Side-chain choices in a minibinder against a cyanobacterial tetraphosphatase

This site on bis(5'-nucleosyl)-tetraphosphatase [asymmetrical] from Cyanobacteriota posed a mixed chemical problem. Aromatic rings lay beside histidines, lysines and glutamates, so a binder had to cover greasy surface while accommodating charges of both signs. All structures and outcomes here were computed, with each change judged from a predicted interface and nothing measured.

Target: MKDEAFGIVPVFATETDSLFLLIQHQAGHWAFPKGHANQGESALETAKREFEEETGIRDCEVIEEPIFVERYSFVKEGKPSSVEHYSCAKEGESIEKTVTYFLAFVNSMEVQLQVEEVQNSVWSSFEDAVKLITFDGNRQVLREVKAFLDARKEC

Starting minibinder, 88 residues: MTERERELRIIARVKALMARDPQAQAVRAFIAELDRRIARLRRQARRGEGDLAAILARIRQHFNEVFFPAEMLRDMMRRLFRRLKRQE

The two are predicted to dock like this:
Amino acid sequence: MKDEAFGIVPVFATETDSLFLLIQHQAGHWAFPKGHANQGESALETAKREFEEETGIRDCEVIEEPIFVERYSFVKEGKPSSVEHYSCAKEGESIEKTVTYFLAFVNSMEVQLQVEEVQNSVWSSFEDAVKLITFDGNRQVLREVKAFLDARKEC
Amino acid sequence: MTERERELRIIARVKALMARDPQAQAVRAFIAELDRRIARLRRQARRGEGDLAAILARIRQHFNEVFFPAEMLRDMMRRLFRRLKRQE
């Protein structure tokens, strides 16, 4: 099984640092905004639409290159599972998910959260965001974005 | 009633239904078991017990395993929200 989603790493640049927007999903985990494509949408179109839907932010500059990708995989090894949807893969079948992120610079920190998906949000320093993010893949994306931003400043 | 107030009421219903849903309960229990396995592996690593590289690889595997049921909970909540909103 393969699954693919697209998202935005939102950045508000200050004179001294960069702040990252994290959202807390209704299920409780903290991550960057993301979602699945509608029929006929490109990756960039999906990322921008989901970003606006979840956060109300439309006024941003999206950087098309580089992209940042997180990957998760799981092979079901015959362990009992009471979770029907989690185990939709047959025993021995792999489950793979990728999320592709675009970096975006926003002009305002104002958000209007979509309560269907999101219960809370925060603009966070890199160090605080590393601690708050729930999943390692999203944390690795943050580190790669930070490295990119640091290299950009040195130019 | 504003649309935001209606949506907040629906989310509250979603959360209450999810708390009693046997499938959602099972998913949360599985996440809790994976968290316990990670905690045990972290203790082994701190105590220097066993091959550190192998322990870290198992921790990473369990983090990958947690991601999928967490996304399942998110999807279940989203679908339930949309169903309840349509019924109103």
């Amino acid at each position: 099984m393969k699954d693919e989603a697209f998202g935005i790493v939102p950045v508000f640049a200050t004179e001294t640092d960069s702040l990252f927007l994290l959202i807390q999903h209704q299920a409780g985990h903290w991550a960057f905004p993301k979602g699945h494509a509608n029929q006929g949408e490109s990756a960039l179109e999906t990322a921008k639409r989901e970003f606006e839907e979840e956060t109300g932010i439309r006024d941003c500059e999206v950087i098309e290159e580089p992209i940042f990708v997180e990957r998760y995989s799981f092979v079901k090894e015959g362990k009992p599972s009471s979770v029907e949807h989690y185990s939709c893969a047959k025993e021995g079948e792999s489950i793979e998910k990728t999320v592709t992120y675009f970096l975006a610079f926003v002009n305002s920190m104002e958000v209007q959260l979509q309560v269907e998906e999101v219960q809370n949000s925060v603009w966070s320093s890199f160090e605080d965001a590393v601690k708050l993010i729930t999943f390692d893949g999203n944390r690795q994306v943050l580190r790669e974005v930070k490295a990119f931003l640091d290299a950009r400043k040195e130019c | 009633m504003t649309e935001r107030e209606r949506e907040l009421r629906i989310i509250a219903r979603v959360k209450a239904l999810m708390a009693r849903d046997p499938q959602a309960q099972a998913v949360r229990a599985f996440i809790a078991e994976l968290d316990r396995r990670i905690a045990r592996l972290r203790r082994q690593a701190r105590r220097g017990e066993g091959d550190l590289a192998a322990i870290l690889a198992r921790i990473r595997q369990h983090f990958n395993e947690v991601f999928f049921p967490a996304e399942m909970l998110r999807d279940m909540m989203r679908r339930l929200f949309r169903r309840l909103k349509r019924q109103e």

Each round modified the best design so far, called the template, and was compared with it. All replacements were in the binder.

The first change was F68D+R74T, and the predicted hold on the target was far looser. Both positions lay in helix 3, where F68 had rested against target Y72, S73, F74, Y86 and I95, and R74 had formed salt bridges with target E54 and E117. The variant could not be placed reliably. Burying a carboxylate among rings was plausibly costly, although the two replacements were not separated.

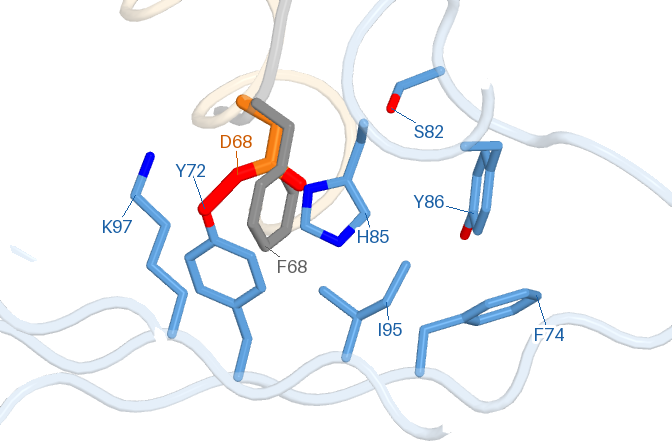
F68D is shown near target Y72, F74, Y86 and I95, with the old side chain gray, the new one orange and target residues blue. In every panel, a dashed line is a polar contact in that particular model; some don't hold up in repeat predictions, and the text doesn't count them.

L8R+R78M was expected to come out far behind the template. L8 in helix 1 had touched target V115, and R78 in helix 3 had paired with target E117. No dependable binding arrangement emerged. Adding charge at a nonpolar contact and removing it from an ion pair could each have hurt.

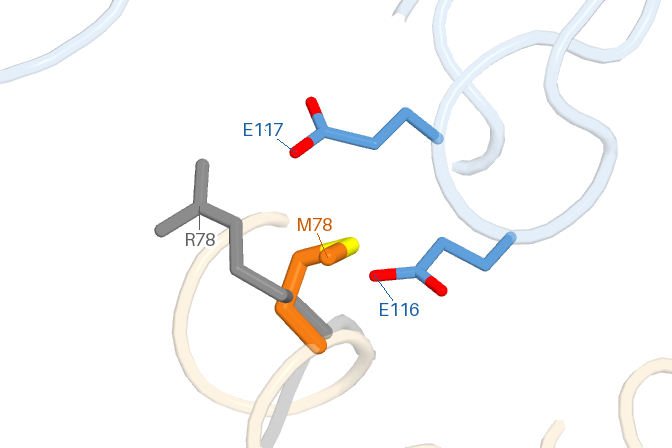
R78M is shown with target E116 and E117.

Incorporating F68Y+R74D was predicted to leave affinity about unchanged, so the template stayed. Y68 retained only target I95 from the old ring's partners. D74 gave up the arginine's salt bridges and sat near the like charge of target E117, but kept a hydrogen bond to target H25 and added one to the backbone of Q26. These bonds, and a new contact between binder N64 and target Y72, may have offset the losses.

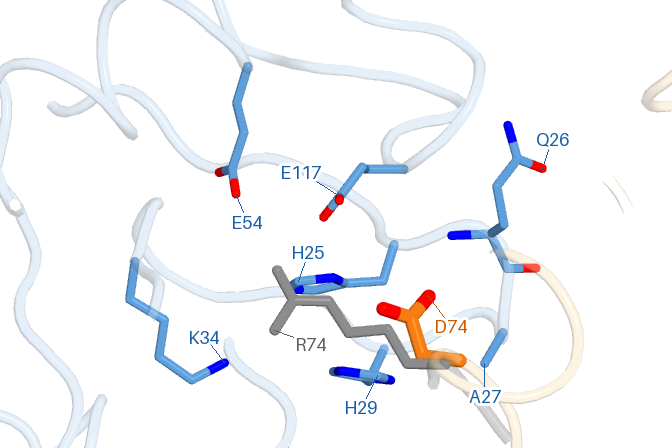
R74D is shown among target H25, Q26, H29, E54 and E117.

With E71T in place, modelled binding was far weaker than for the template. E71 in helix 3 had bridged target K34 and K97, and the variant had no trustworthy placement. Threonine is short and neutral, so this single replacement suggested that the lysines needed an acidic partner.

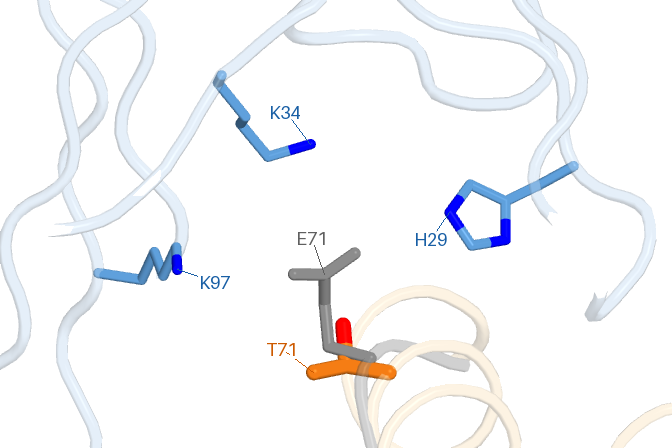
E71T is shown with target H29, K34 and K97.

The next change, E71Y+F81N, made the predicted hold far looser. It removed the same carboxylate, along with a helix 3 ring that had lain against target E116. The binder's position became uncertain. Losing the lysine pairing could have sufficed, leaving the cost of F81N unknown.

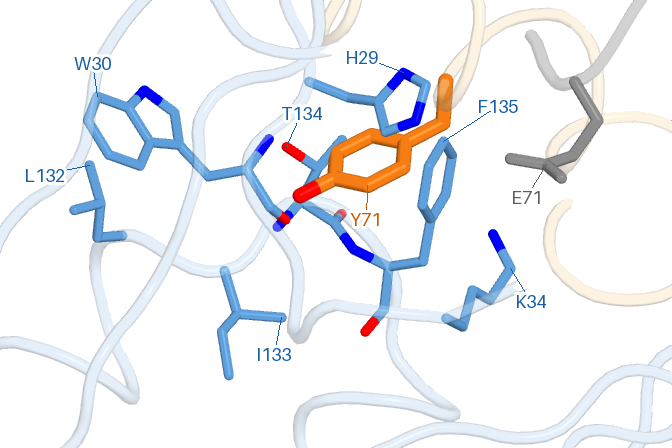
E71Y is laid onto the earlier design's pose, near target H29, K34 and F135.

F67I+F81Y was expected to finish far behind the template. F67 in helix 3 had nestled among target Y72, K97 and F135, while F81 had met target E116. No convincing complex was obtained. A branched isoleucine might fill the space of a flat ring poorly, though the added hydroxyl at binder position 81 could also have mattered.

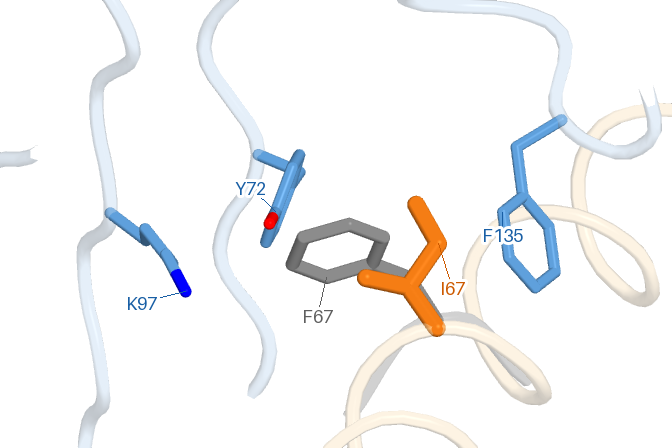
F67I is shown with target Y72, K97 and F135.

Incorporating P69L was predicted to boost affinity greatly, and this variant became the template. P69 had touched target Y86, whereas L69 found no consistent partner. The gains appeared nearby: binder Q61 hydrogen-bonded to the backbone of target V75, and binder N64 met target Y72 and S73, although binder F68 left S73. Proline lacks the amide hydrogen that a helix uses, so its removal probably let helix 3 sit better against the target's strand.

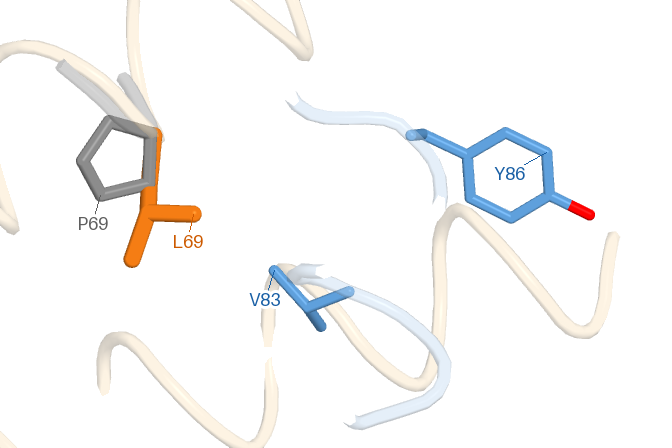
P69L is shown with target V83 and Y86.

With F63I in place, computed binding was far weaker than for the new template. F63 in helix 3 had leaned on target F135 and D136, and the variant could not be positioned with confidence. In this template, isoleucine apparently suited that spot much less than the ring, perhaps because it branches close to the backbone.

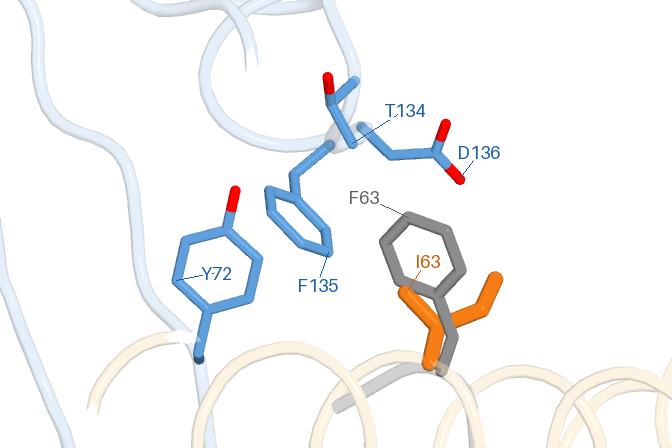
F63I is laid onto the earlier design's pose, near target Y72, F135 and D136.

The change F30R+V66M made the predicted hold tighter, and both replacements were carried forward. F30 in helix 2 had touched target V83, but R30 had no lasting contact. In helix 3, M66 only grazed target F135, where valine had sat closely. Binder A70 gained target H29, while binder R74 traded its packing there for a hydrogen bond to the backbone of target K34. The contacts did not clearly explain the gain.

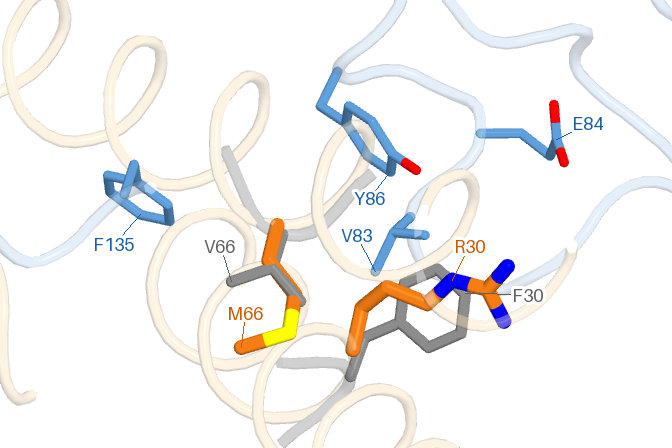
F30R+V66M is shown with target V83, E84, Y86 and F135.

Tested alone, F67I was expected to fall far behind the template. I67 still reached target Y72 and F135 but lost K97, and the salt bridge from binder E71 to that lysine disappeared too. The phenyl ring may therefore have helped hold the lysine in reach of the carboxylate.

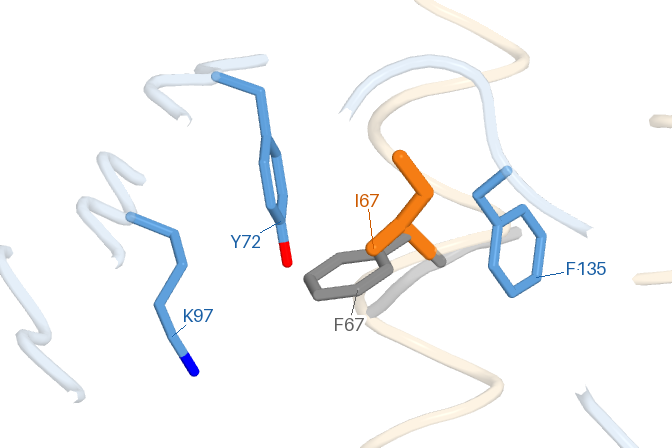
F67I is shown beside target Y72, K97 and F135.

Incorporating M66V+F67Q was predicted to reduce affinity. Binder position 66 only brushed target F135 with either side chain. Q67 kept target Y72 and F135 and hydrogen-bonded to target E70, but target K97 again lost both its packing partner and its bridge to binder E71. The new hydrogen bond may have made the setback milder than with isoleucine.

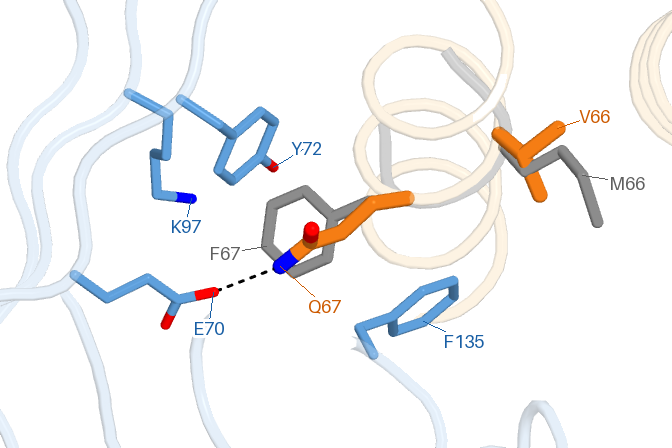
M66V+F67Q is shown with target E70, Y72, K97 and F135.

With E7F+A70M in place, modelled binding was far weaker than for the template. In helix 1, position 7 switched from target V115 to E116. In helix 3, M70 added target A27 and G28 to the alanine's contacts with H29 and F135. However, binder F67 and E71 both lost target K97. The extra bulk may have displaced these neighbours, though E7F could have shared the blame.

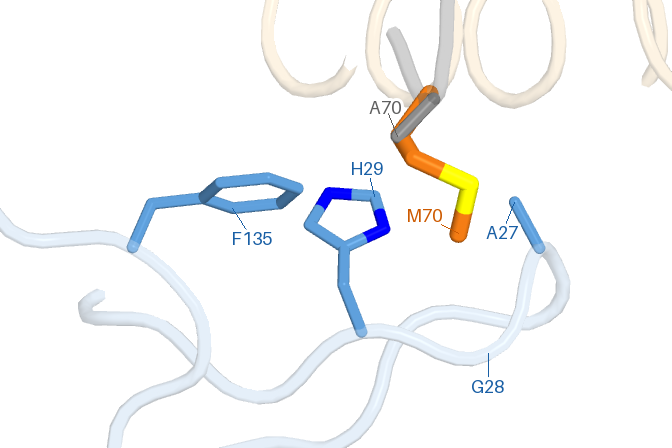
A70M is shown with target A27, G28, H29 and F135.

The change I11M+R74D tightened the predicted hold, and the pair joined the template. M11 in helix 1 kept target Q26 and V115 and also reached E116. R74 had paired with target E54 and E117 but sat close to the positive K34. D74 instead hydrogen-bonded to target H25, H29 and the backbone of A27. Relief of repulsion and a better fit to the histidines may have helped, but R74D was never tested alone and had given no net gain alongside F68Y.

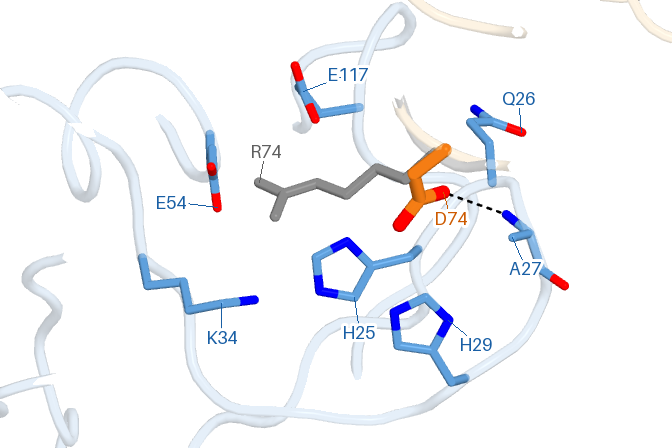
R74D is shown among target H25, A27, H29, K34 and E117.

F63N+F67Q was expected to come out level with the template and was not kept. N63 only skimmed target F135 and D136, where the ring had rested. Q67 again exchanged target K97 for a hydrogen bond to target E70, but this time binder E71 kept its bridge to the lysine. That, or a new salt bridge from binder R30 to target E77, might explain why this template tolerated losing both rings.

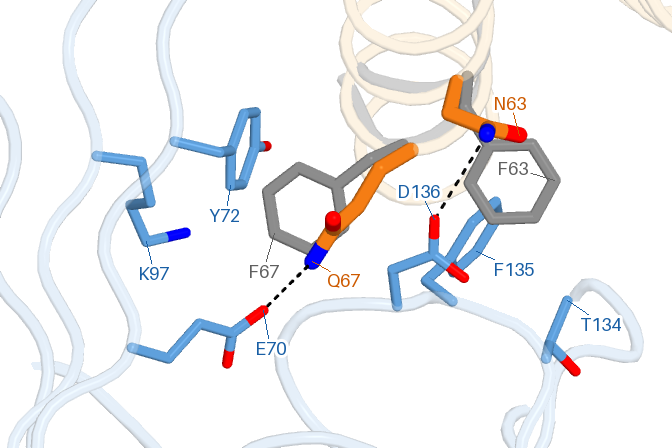
F63N+F67Q is shown with target E70, Y72, K97, F135 and D136.

Incorporating V27I was predicted not to alter affinity appreciably, and the template stayed. Both side chains at this helix 2 position touched target V83, so the extra carbon seemed to add little.

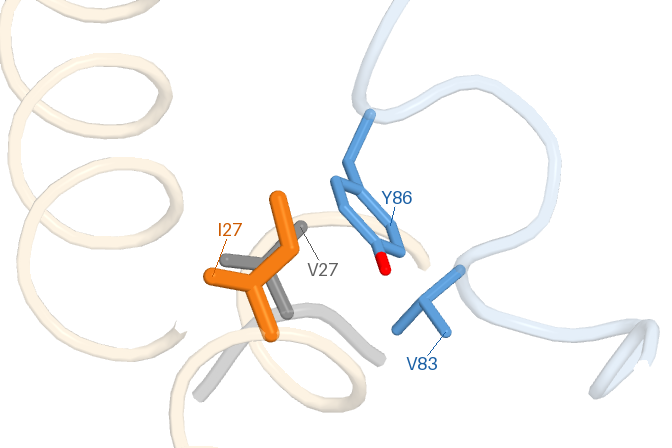
V27I is shown with target V83 and Y86.

With V27I+M66V in place, computed binding was about the same as for the template, which was retained. Binder position 27 shifted from target V83 to Y86, and V66 met target F135 more fully than methionine had. Binder Q61 gained target F74 and V75, while binder F68 lost target Y72 and S73, so the shifts may have cancelled out.

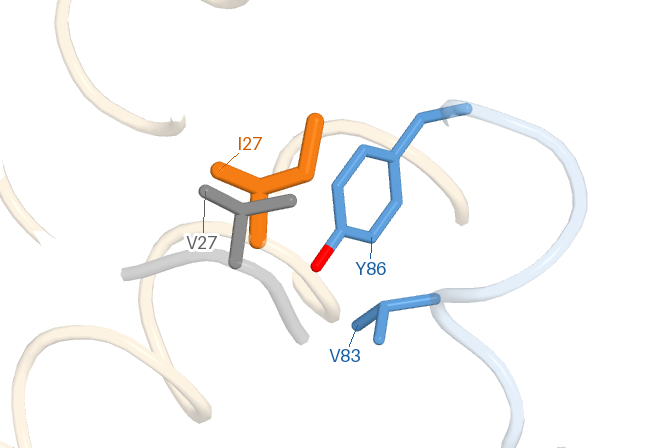
V27I is shown beside target V83 and Y86.

The change M66V alone left the predicted hold neither tighter nor looser, and it was not adopted. Valine again turned a glancing contact with target F135 into a closer one. This indifference hinted that F30R had mattered in the earlier paired gain, although the template had since changed.

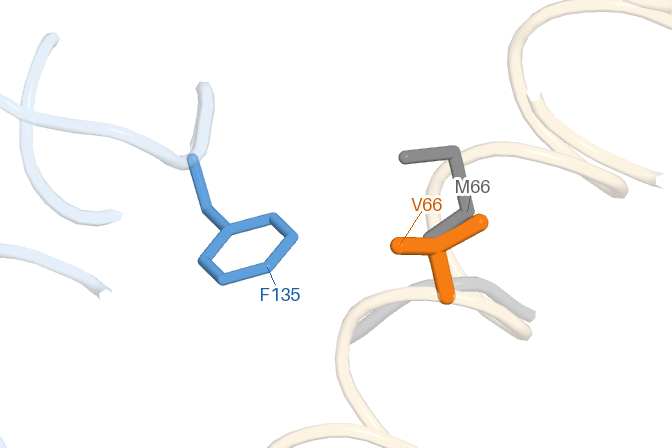
M66V is shown with target F135.

The best design overall carried I11M+F30R+V66M+P69L+R74D. It had a confidently modelled interface and was predicted to bind far better than the start.

Final sequence: MTERERELRIMARVKALMARDPQAQAVRARIAELDRRIARLRRQARRGEGDLAAILARIRQHFNEMFFLAEMLDDMMRRLFRRLKRQE

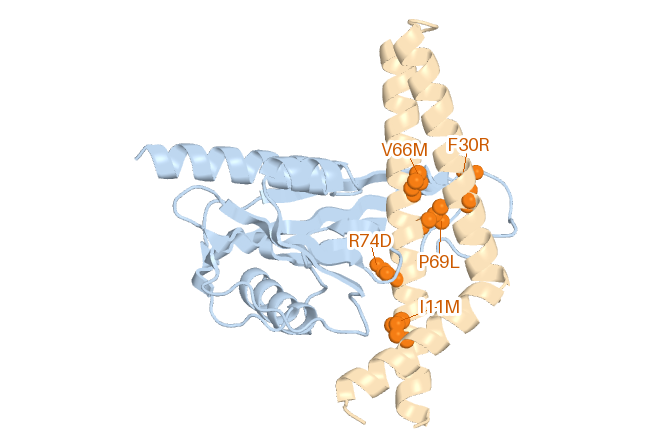
The whole final complex is shown with the target pale blue, the binder pale orange and the side chains that differ from the start as orange spheres.

For this target, the predictions favored an interface carried by helix 3, with leucine in place of proline at binder position 69. The clearest charge requirement was binder E71 facing target K34 and K97, since every variant that lost the K97 bridge fared worse. Around it, the best design kept binder F67 and F68 against the target's aromatic patch and a small alanine at position 70. Binder D74 faced the target's histidines and was favored together with M11. Binder L8 against target V115, and R78 and R82 against target E117 and E116, supplied nonpolar and positive partners, though none was tested alone.

The predictions argued against isoleucine at binder positions 63 and 67, although asparagine and glutamine there were tolerated together in the best design. On the weaker evidence of paired replacements, they also discouraged an acid at position 68 and bulk at position 70. Binder positions 27 and 66 accepted the modest nonpolar swaps tried, with little predicted effect.